Client: The target is a cupin type-2 domain-containing protein from Actinomycetes: MRILSLADLPHRSIDAHGSRGFSVGAFGISADAHLVAVTLAPGGVIGPHPANGRQLLVLLSGEAEVAGAEGSVRRLAAGDAAVWEPGEVHETRSPTGMLAMIVEGDLDIGAPGEQVDPGDV

The starting minibinder is: NEDLPPVLLILLSATPDTISFALVFVDPRGGENIELFHFGFVDPRRTVEENLAIARAFLRERAEARGLRVVEIESAEQLDEGIELLR

Computed backbone of the complex, before any changes:
Amino acid sequence: MRILSLADLPHRSIDAHGSRGFSVGAFGISADAHLVAVTLAPGGVIGPHPANGRQLLVLLSGEAEVAGAEGSVRRLAAGDAAVWEPGEVHETRSPTGMLAMIVEGDLDIGAPGEQVDPGDV
Amino acid sequence: NEDLPPVLLILLSATPDTISFALVFVDPRGGENIELFHFGFVDPRRTVEENLAIARAFLRERAEARGLRVVEIESAEQLDEGIELLR
Repeated sequence: MRILSLADLPHRSIDAHGSRGFSVGAFGISADAHLVAVTLAPGGVIGPHPANGRQLLVLLSGEAEVAGAEGSVRRLAAGDAAVWEPGEVHETRSPTGMLAMIVEGDLDIGAPGEQVDPGDV
Repeated sequence: NEDLPPVLLILLSATPDTISFALVFVDPRGGENIELFHFGFVDPRRTVEENLAIARAFLRERAEARGLRVVEIESAEQLDEGIELLR
């Protein structure tokens, strides 16, 4: 299991018209992949099961506690993501309730610290 | 222009000083491609709504420069519906 945080991406300062003092970091995912939205109620659990391919979980709202094959629990806030490898047994739970975007398939996930140029979007 | 290839713009999270978005592209061969963006704002006099407008405009401008038609969804509940609209 890998943890990604969008807040930890390298950011570039942008001088846009009418906009000063903001920065942007970008992180690209390219693949033949399937997306689903998943909700958990407060106290909800997605119990241990193997990933059907590389799986990315992006937390959109609420809080999540995620675990992979190593068994260490990691906490996610909105804007954080977890990555599981094909066949990796993983578990997700949410004390607060959550909304997440799940992407699974033949994913090519850029290494942390790689930037996508926002001008190339 | 309705003839341009669409891209889905999704708000991931918003606080007064940080905002995250996704752009979701439908590959004509099947599947989706995703770009994740994280904006940092340092001016405490701006509201989260003002920062949202800045981030949204930035991403829309860049996508349109690539010849894409931006389709916004207001919530992740609309994610499945938004993806079907791109197909």

Consultant: Every structure and effect discussed here comes from computer prediction rather than measurement.

Client: What does Glu32→Leu, in the binder's third strand, do to binding? The glutamate touches target Leu35 and pairs backbones with Ala33.

Consultant: Predicted binding is greatly enhanced, and the replacement is kept. Leucine pairs with target Ala31 instead and nestles against Ala31, Leu35 and Val103. This nonpolar patch probably suits a hydrocarbon better than a charge.

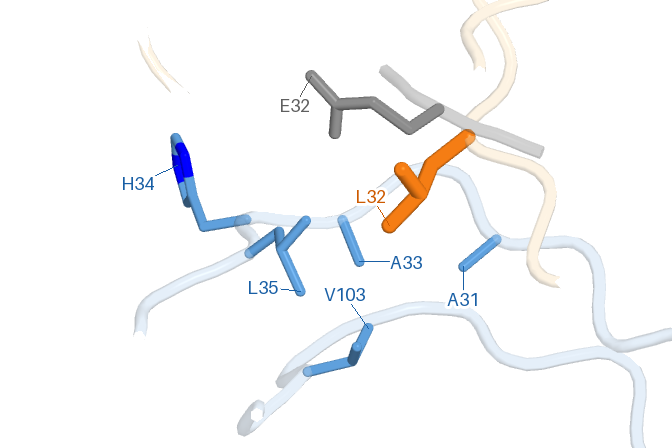
Glu32→Leu near target Ala31, Leu35 and Val103, with the old side chain gray, the new orange and target residues blue. Only one of the repeated predictions is pictured each time, with dashes for its possible hydrogen bonds; the description keeps to bonds found in a majority of the models.

Client: How does Gly40→Arg rank against the best design so far? This third-strand glycine pairs backbones with target Ser23.

Consultant: The glycine version is predicted to bind more strongly. Arginine keeps the pairing, touches target His11 and hydrogen-bonds to Ala7's backbone, so the contacts don't explain the decline.

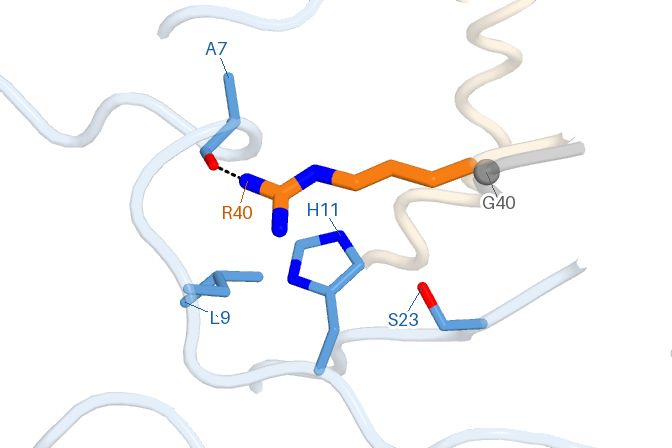
Gly40→Arg with target Ala7, His11 and Ser23.

Client: Does Ile34→Phe make the binder less effective? That strand's isoleucine rests on target Met101 and pairs backbones with Ile29.

Consultant: Yes, less effective in the prediction. Phenylalanine keeps both interactions and adds packing against target Ile29 and Val58. Its rigid ring may fit less comfortably despite touching more.

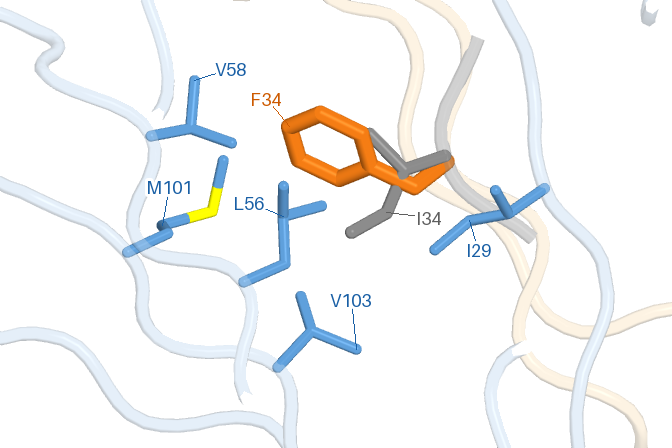
Ile34→Phe with target Ile29, Val58 and Met101.

Client: Is Leu36→Arg harmful or helpful? Further along the strand, this leucine contacts target Leu6 and Phe27 and bonds to Phe27's backbone.

Consultant: Very harmful, as modelled. The binder sits differently, and arginine finds no lasting target contact. A charge is probably unwelcome among those hydrophobic side chains.

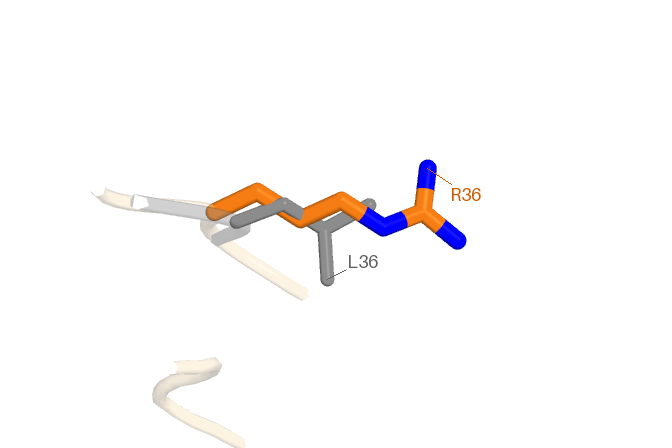
Leu36→Arg, with the old binder laid onto the new pose and no target residue near enough to draw.

Client: Does Leu36→Glu, at that same contact with target Leu6 and Phe27, leave binding intact?

Consultant: No, it severely impairs predicted binding, and the binder cannot be placed reliably. Since both charges fail, the position seems to need a nonpolar side chain.

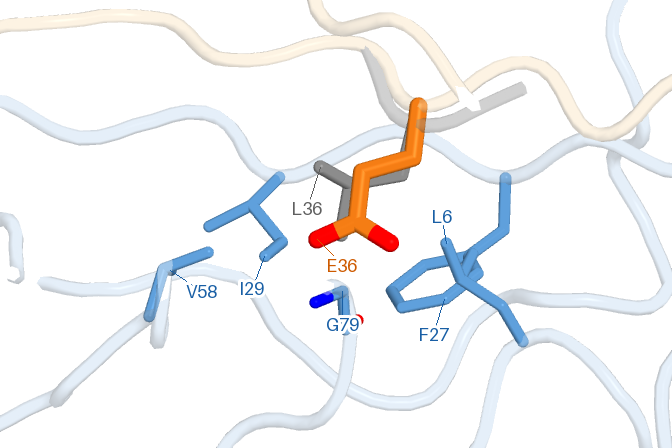
Leu36→Glu laid onto the earlier design's pose, near target Leu6 and Phe27.

Client: Is binding preserved with Asp80→Arg? This aspartate, in the binder's second helix, only grazes target Ala37.

Consultant: Preserved and improved, the prediction says, so Arg80 joins Leu32. Arginine hydrogen-bonds to target Thr39, probably thanks to its longer reach, and binder Leu79 gains contact with target Leu60.

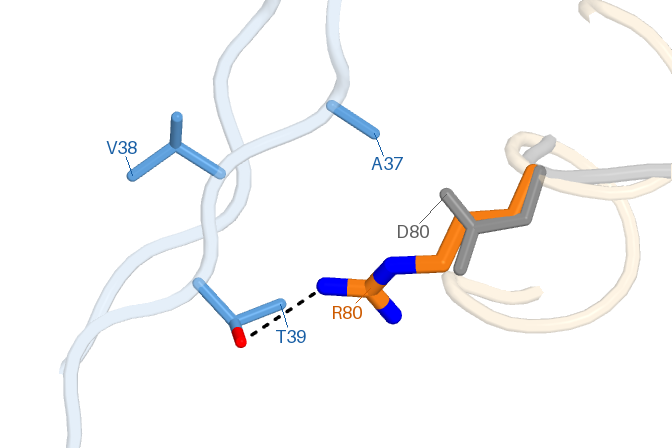
Asp80→Arg with target Ala37 and Thr39.

Client: What is the consequence of Leu32→Arg? The leucine currently lies against target Leu35 and Val103.

Consultant: Sharply reduced computed binding. Arginine keeps the backbone bond to target Ala31 and touches Leu35 but loses Val103, while binder Ile10 and Leu79 leave target Met101. Like the original glutamate, it seems too polar here.

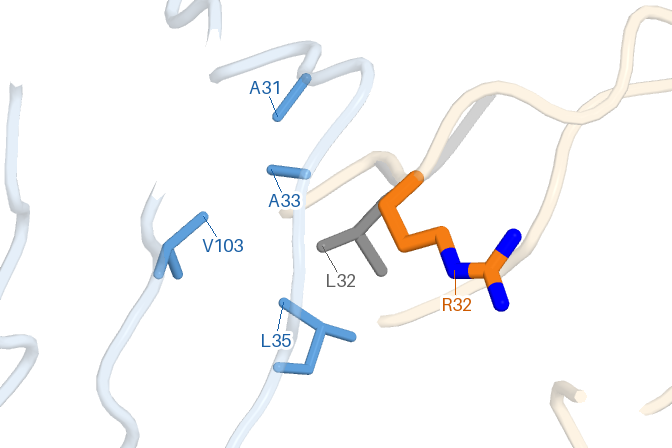
Leu32→Arg with target Ala31, Leu35 and Val103.

Client: Which binds more strongly, the Arg66→Phe variant or the best design so far? This first-helix arginine has no consistent target contact.

Consultant: Neither; they are predicted to be about equivalent, and arginine stays. Phenylalanine doesn't engage the target either, which probably explains the indifference.

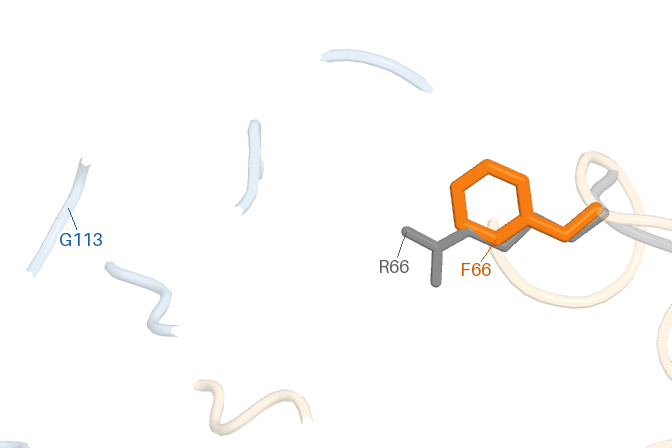
Arg66→Phe with target Gly113.

Client: Does Arg80→Gln, at the hydrogen bond to target Thr39, render the binder less effective?

Consultant: Yes, it is expected to bind less well. Glutamine loses that bond and merely brushes target Ala37, as aspartate did. Polarity apparently isn't enough without arginine's length or charge.

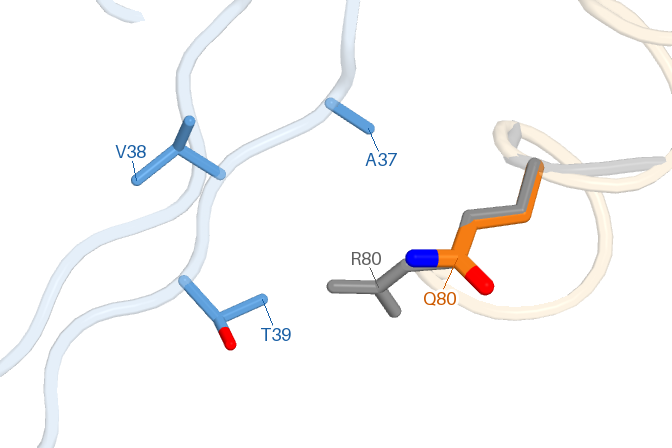
Arg80→Gln with target Ala37 and Thr39.

Client: Does Ala76→Tyr help or harm? This second-helix alanine sits against target Leu99.

Consultant: It harms predicted binding. Tyrosine touches target Ala37 and Thr39 as well as Leu99, but binder Arg80 loses its bond to target Thr39. The ring may displace a more valuable interaction.

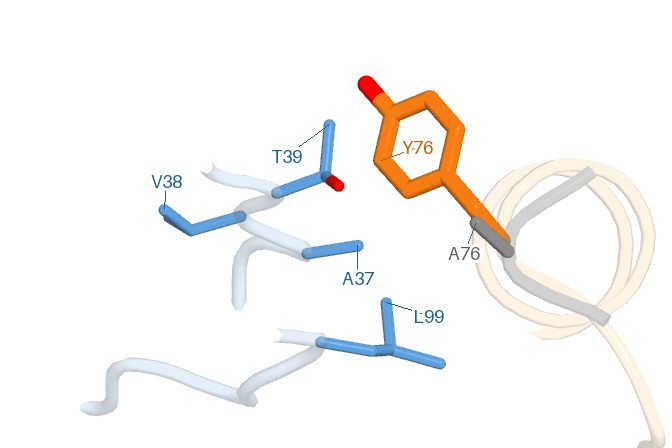
Ala76→Tyr with target Ala37, Thr39 and Leu99.

Client: Is binding left intact by Phe39→Asp? This third-strand ring lies against target Phe22 and Val24.

Consultant: No, modelled binding falls steeply. Aspartate only skims target Arg20 and Gly21, the binder shifts, and its Leu32 and Ile34 lose their backbone bonds to the target. The ring's packing probably helps hold the whole strand in place.

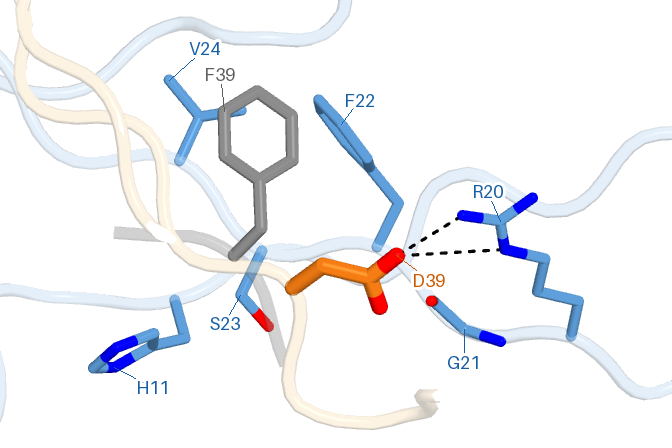
Phe39→Asp with target Arg20, Gly21, Phe22 and Val24.

Client: Does the Ile83→Thr variant preserve binding? This second-helix isoleucine covers target Leu35, Val36 and Ala37.

Consultant: No, predicted binding is greatly reduced. Threonine reaches only target Leu35, which binder Leu32 no longer touches. A smaller, polar side chain probably loosens this hydrophobic cluster.

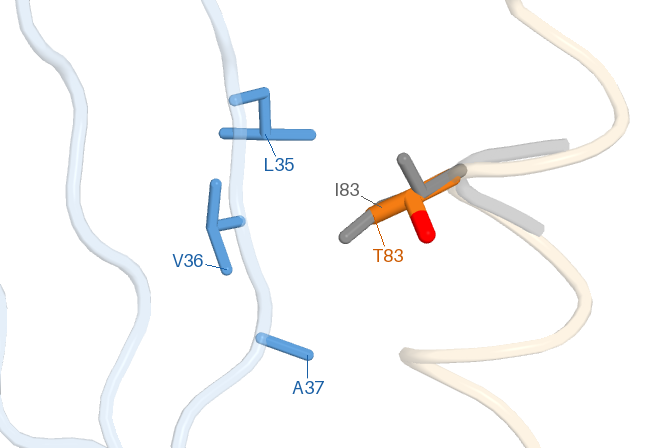
Ile83→Thr with target Leu35, Val36 and Ala37.

Client: And what does Ile83→Val do, against those same target residues?

Consultant: It reduces computed binding, though less than threonine. Valine also reaches only target Leu35. Since valine and threonine have similar shapes, lost bulk seems to carry one cost and the hydroxyl another.

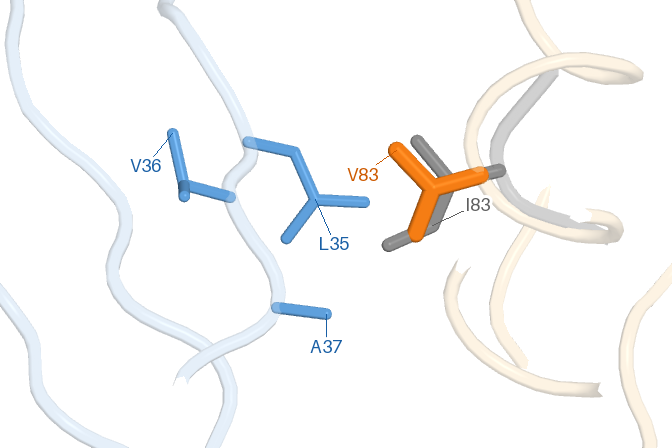
Ile83→Val with target Leu35, Val36 and Ala37.

Client: Rank Gly31→Arg against the best design so far. This glycine, early in the third strand, scarcely meets target Ala31.

Consultant: The variant is predicted to be stronger, and Arg31 is carried forward. It forms salt bridges with target Asp106 and Asp108, hydrogen-bonds to Ser30's side chain and backbone, and leans on Ala31 and Asp32. Its positive charge likely complements this acidic patch.

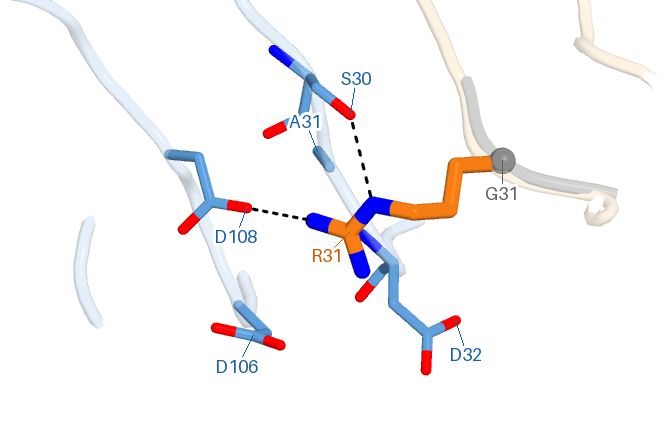
Gly31→Arg with target Ser30, Asp32, Asp106 and Asp108.

Client: Is the binder less effective with Leu32→Met? The leucine now contacts target Ala31, Leu35 and Val103.

Consultant: Yes, according to the prediction. Methionine retains target Ala31 and Leu35 but misses Val103, as glutamate and arginine do. Leucine's branched shape seems to matter alongside its hydrophobicity.

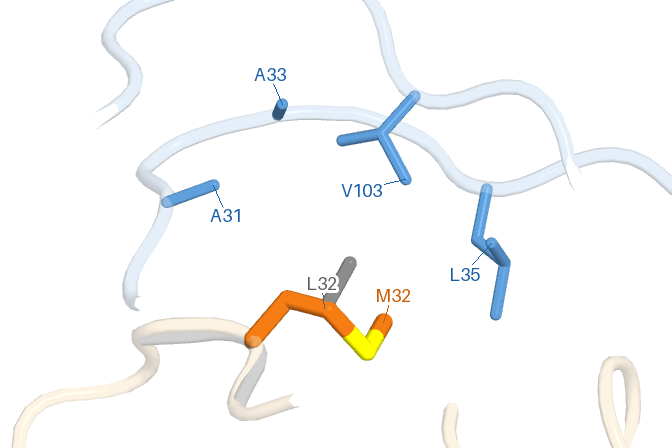
Leu32→Met with target Ala31, Leu35 and Val103.

Client: Is Asp43→Tyr helpful or harmful? This loop aspartate lightly touches target Gly21.

Consultant: Neither, judging by predicted binding, so aspartate stays. Tyrosine only grazes target Arg20 and Gly21, probably too lightly to matter.

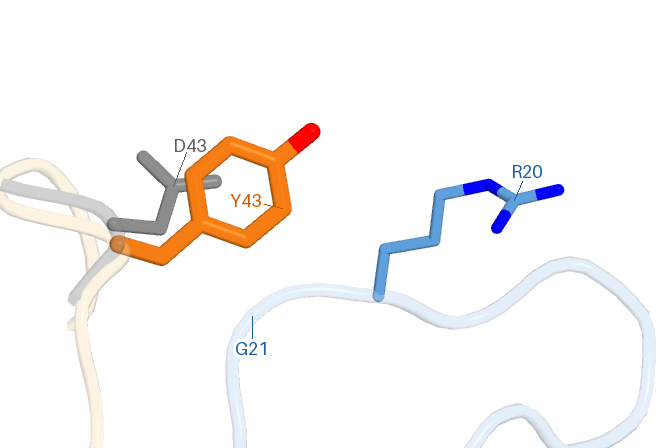
Asp43→Tyr with target Arg20 and Gly21.

Client: Which design ranks highest overall?

Consultant: The one combining Gly31→Arg, Glu32→Leu and Asp80→Arg, predicted to bind far better than the start: NEDLPPVLLILLSATPDTISFALVFVDPRGRLNIELFHFGFVDPRRTVEENLAIARAFLRERAEARGLRVVEIESAEQLREGIELLR

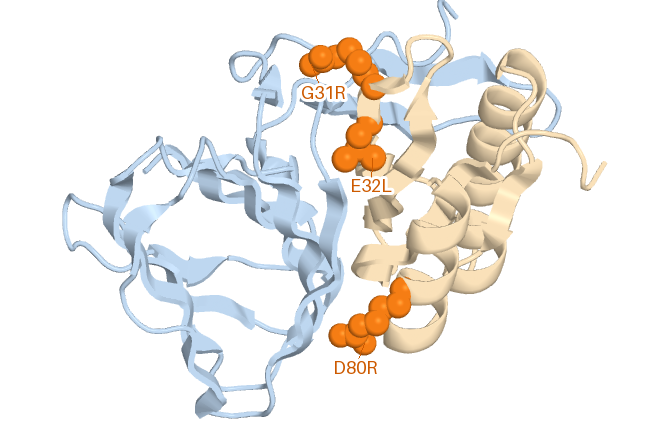
The final complex, with the target pale blue, the binder pale orange and its Arg31, Leu32 and Arg80 side chains as orange spheres.

Client: What does this target want from a binder?

Consultant: The predictions favor a binder strand that pairs with the target's backbone between Gly21 and Ala31, anchored by hydrophobic side chains. Binder Leu32 fits target Leu35 and Val103, binder Ile34 meets target Met101, binder Leu36 meets target Leu6, and binder Phe39 covers target Phe22 and Val24. On the second helix, they favor isoleucine at 83, against target Leu35 and Ala37, and a small alanine at 76.

They favor arginine at binder position 31, facing target Asp106 and Asp108, and at 80, reaching target Thr39, but prefer glycine to it at 40. Binder positions 43 and 66 look indifferent to the replacements tried. They disfavor charges at binder positions 32, 36 and 39, methionine at 32, smaller side chains at 83, and aromatic bulk at 34 and 76, even where it adds contacts.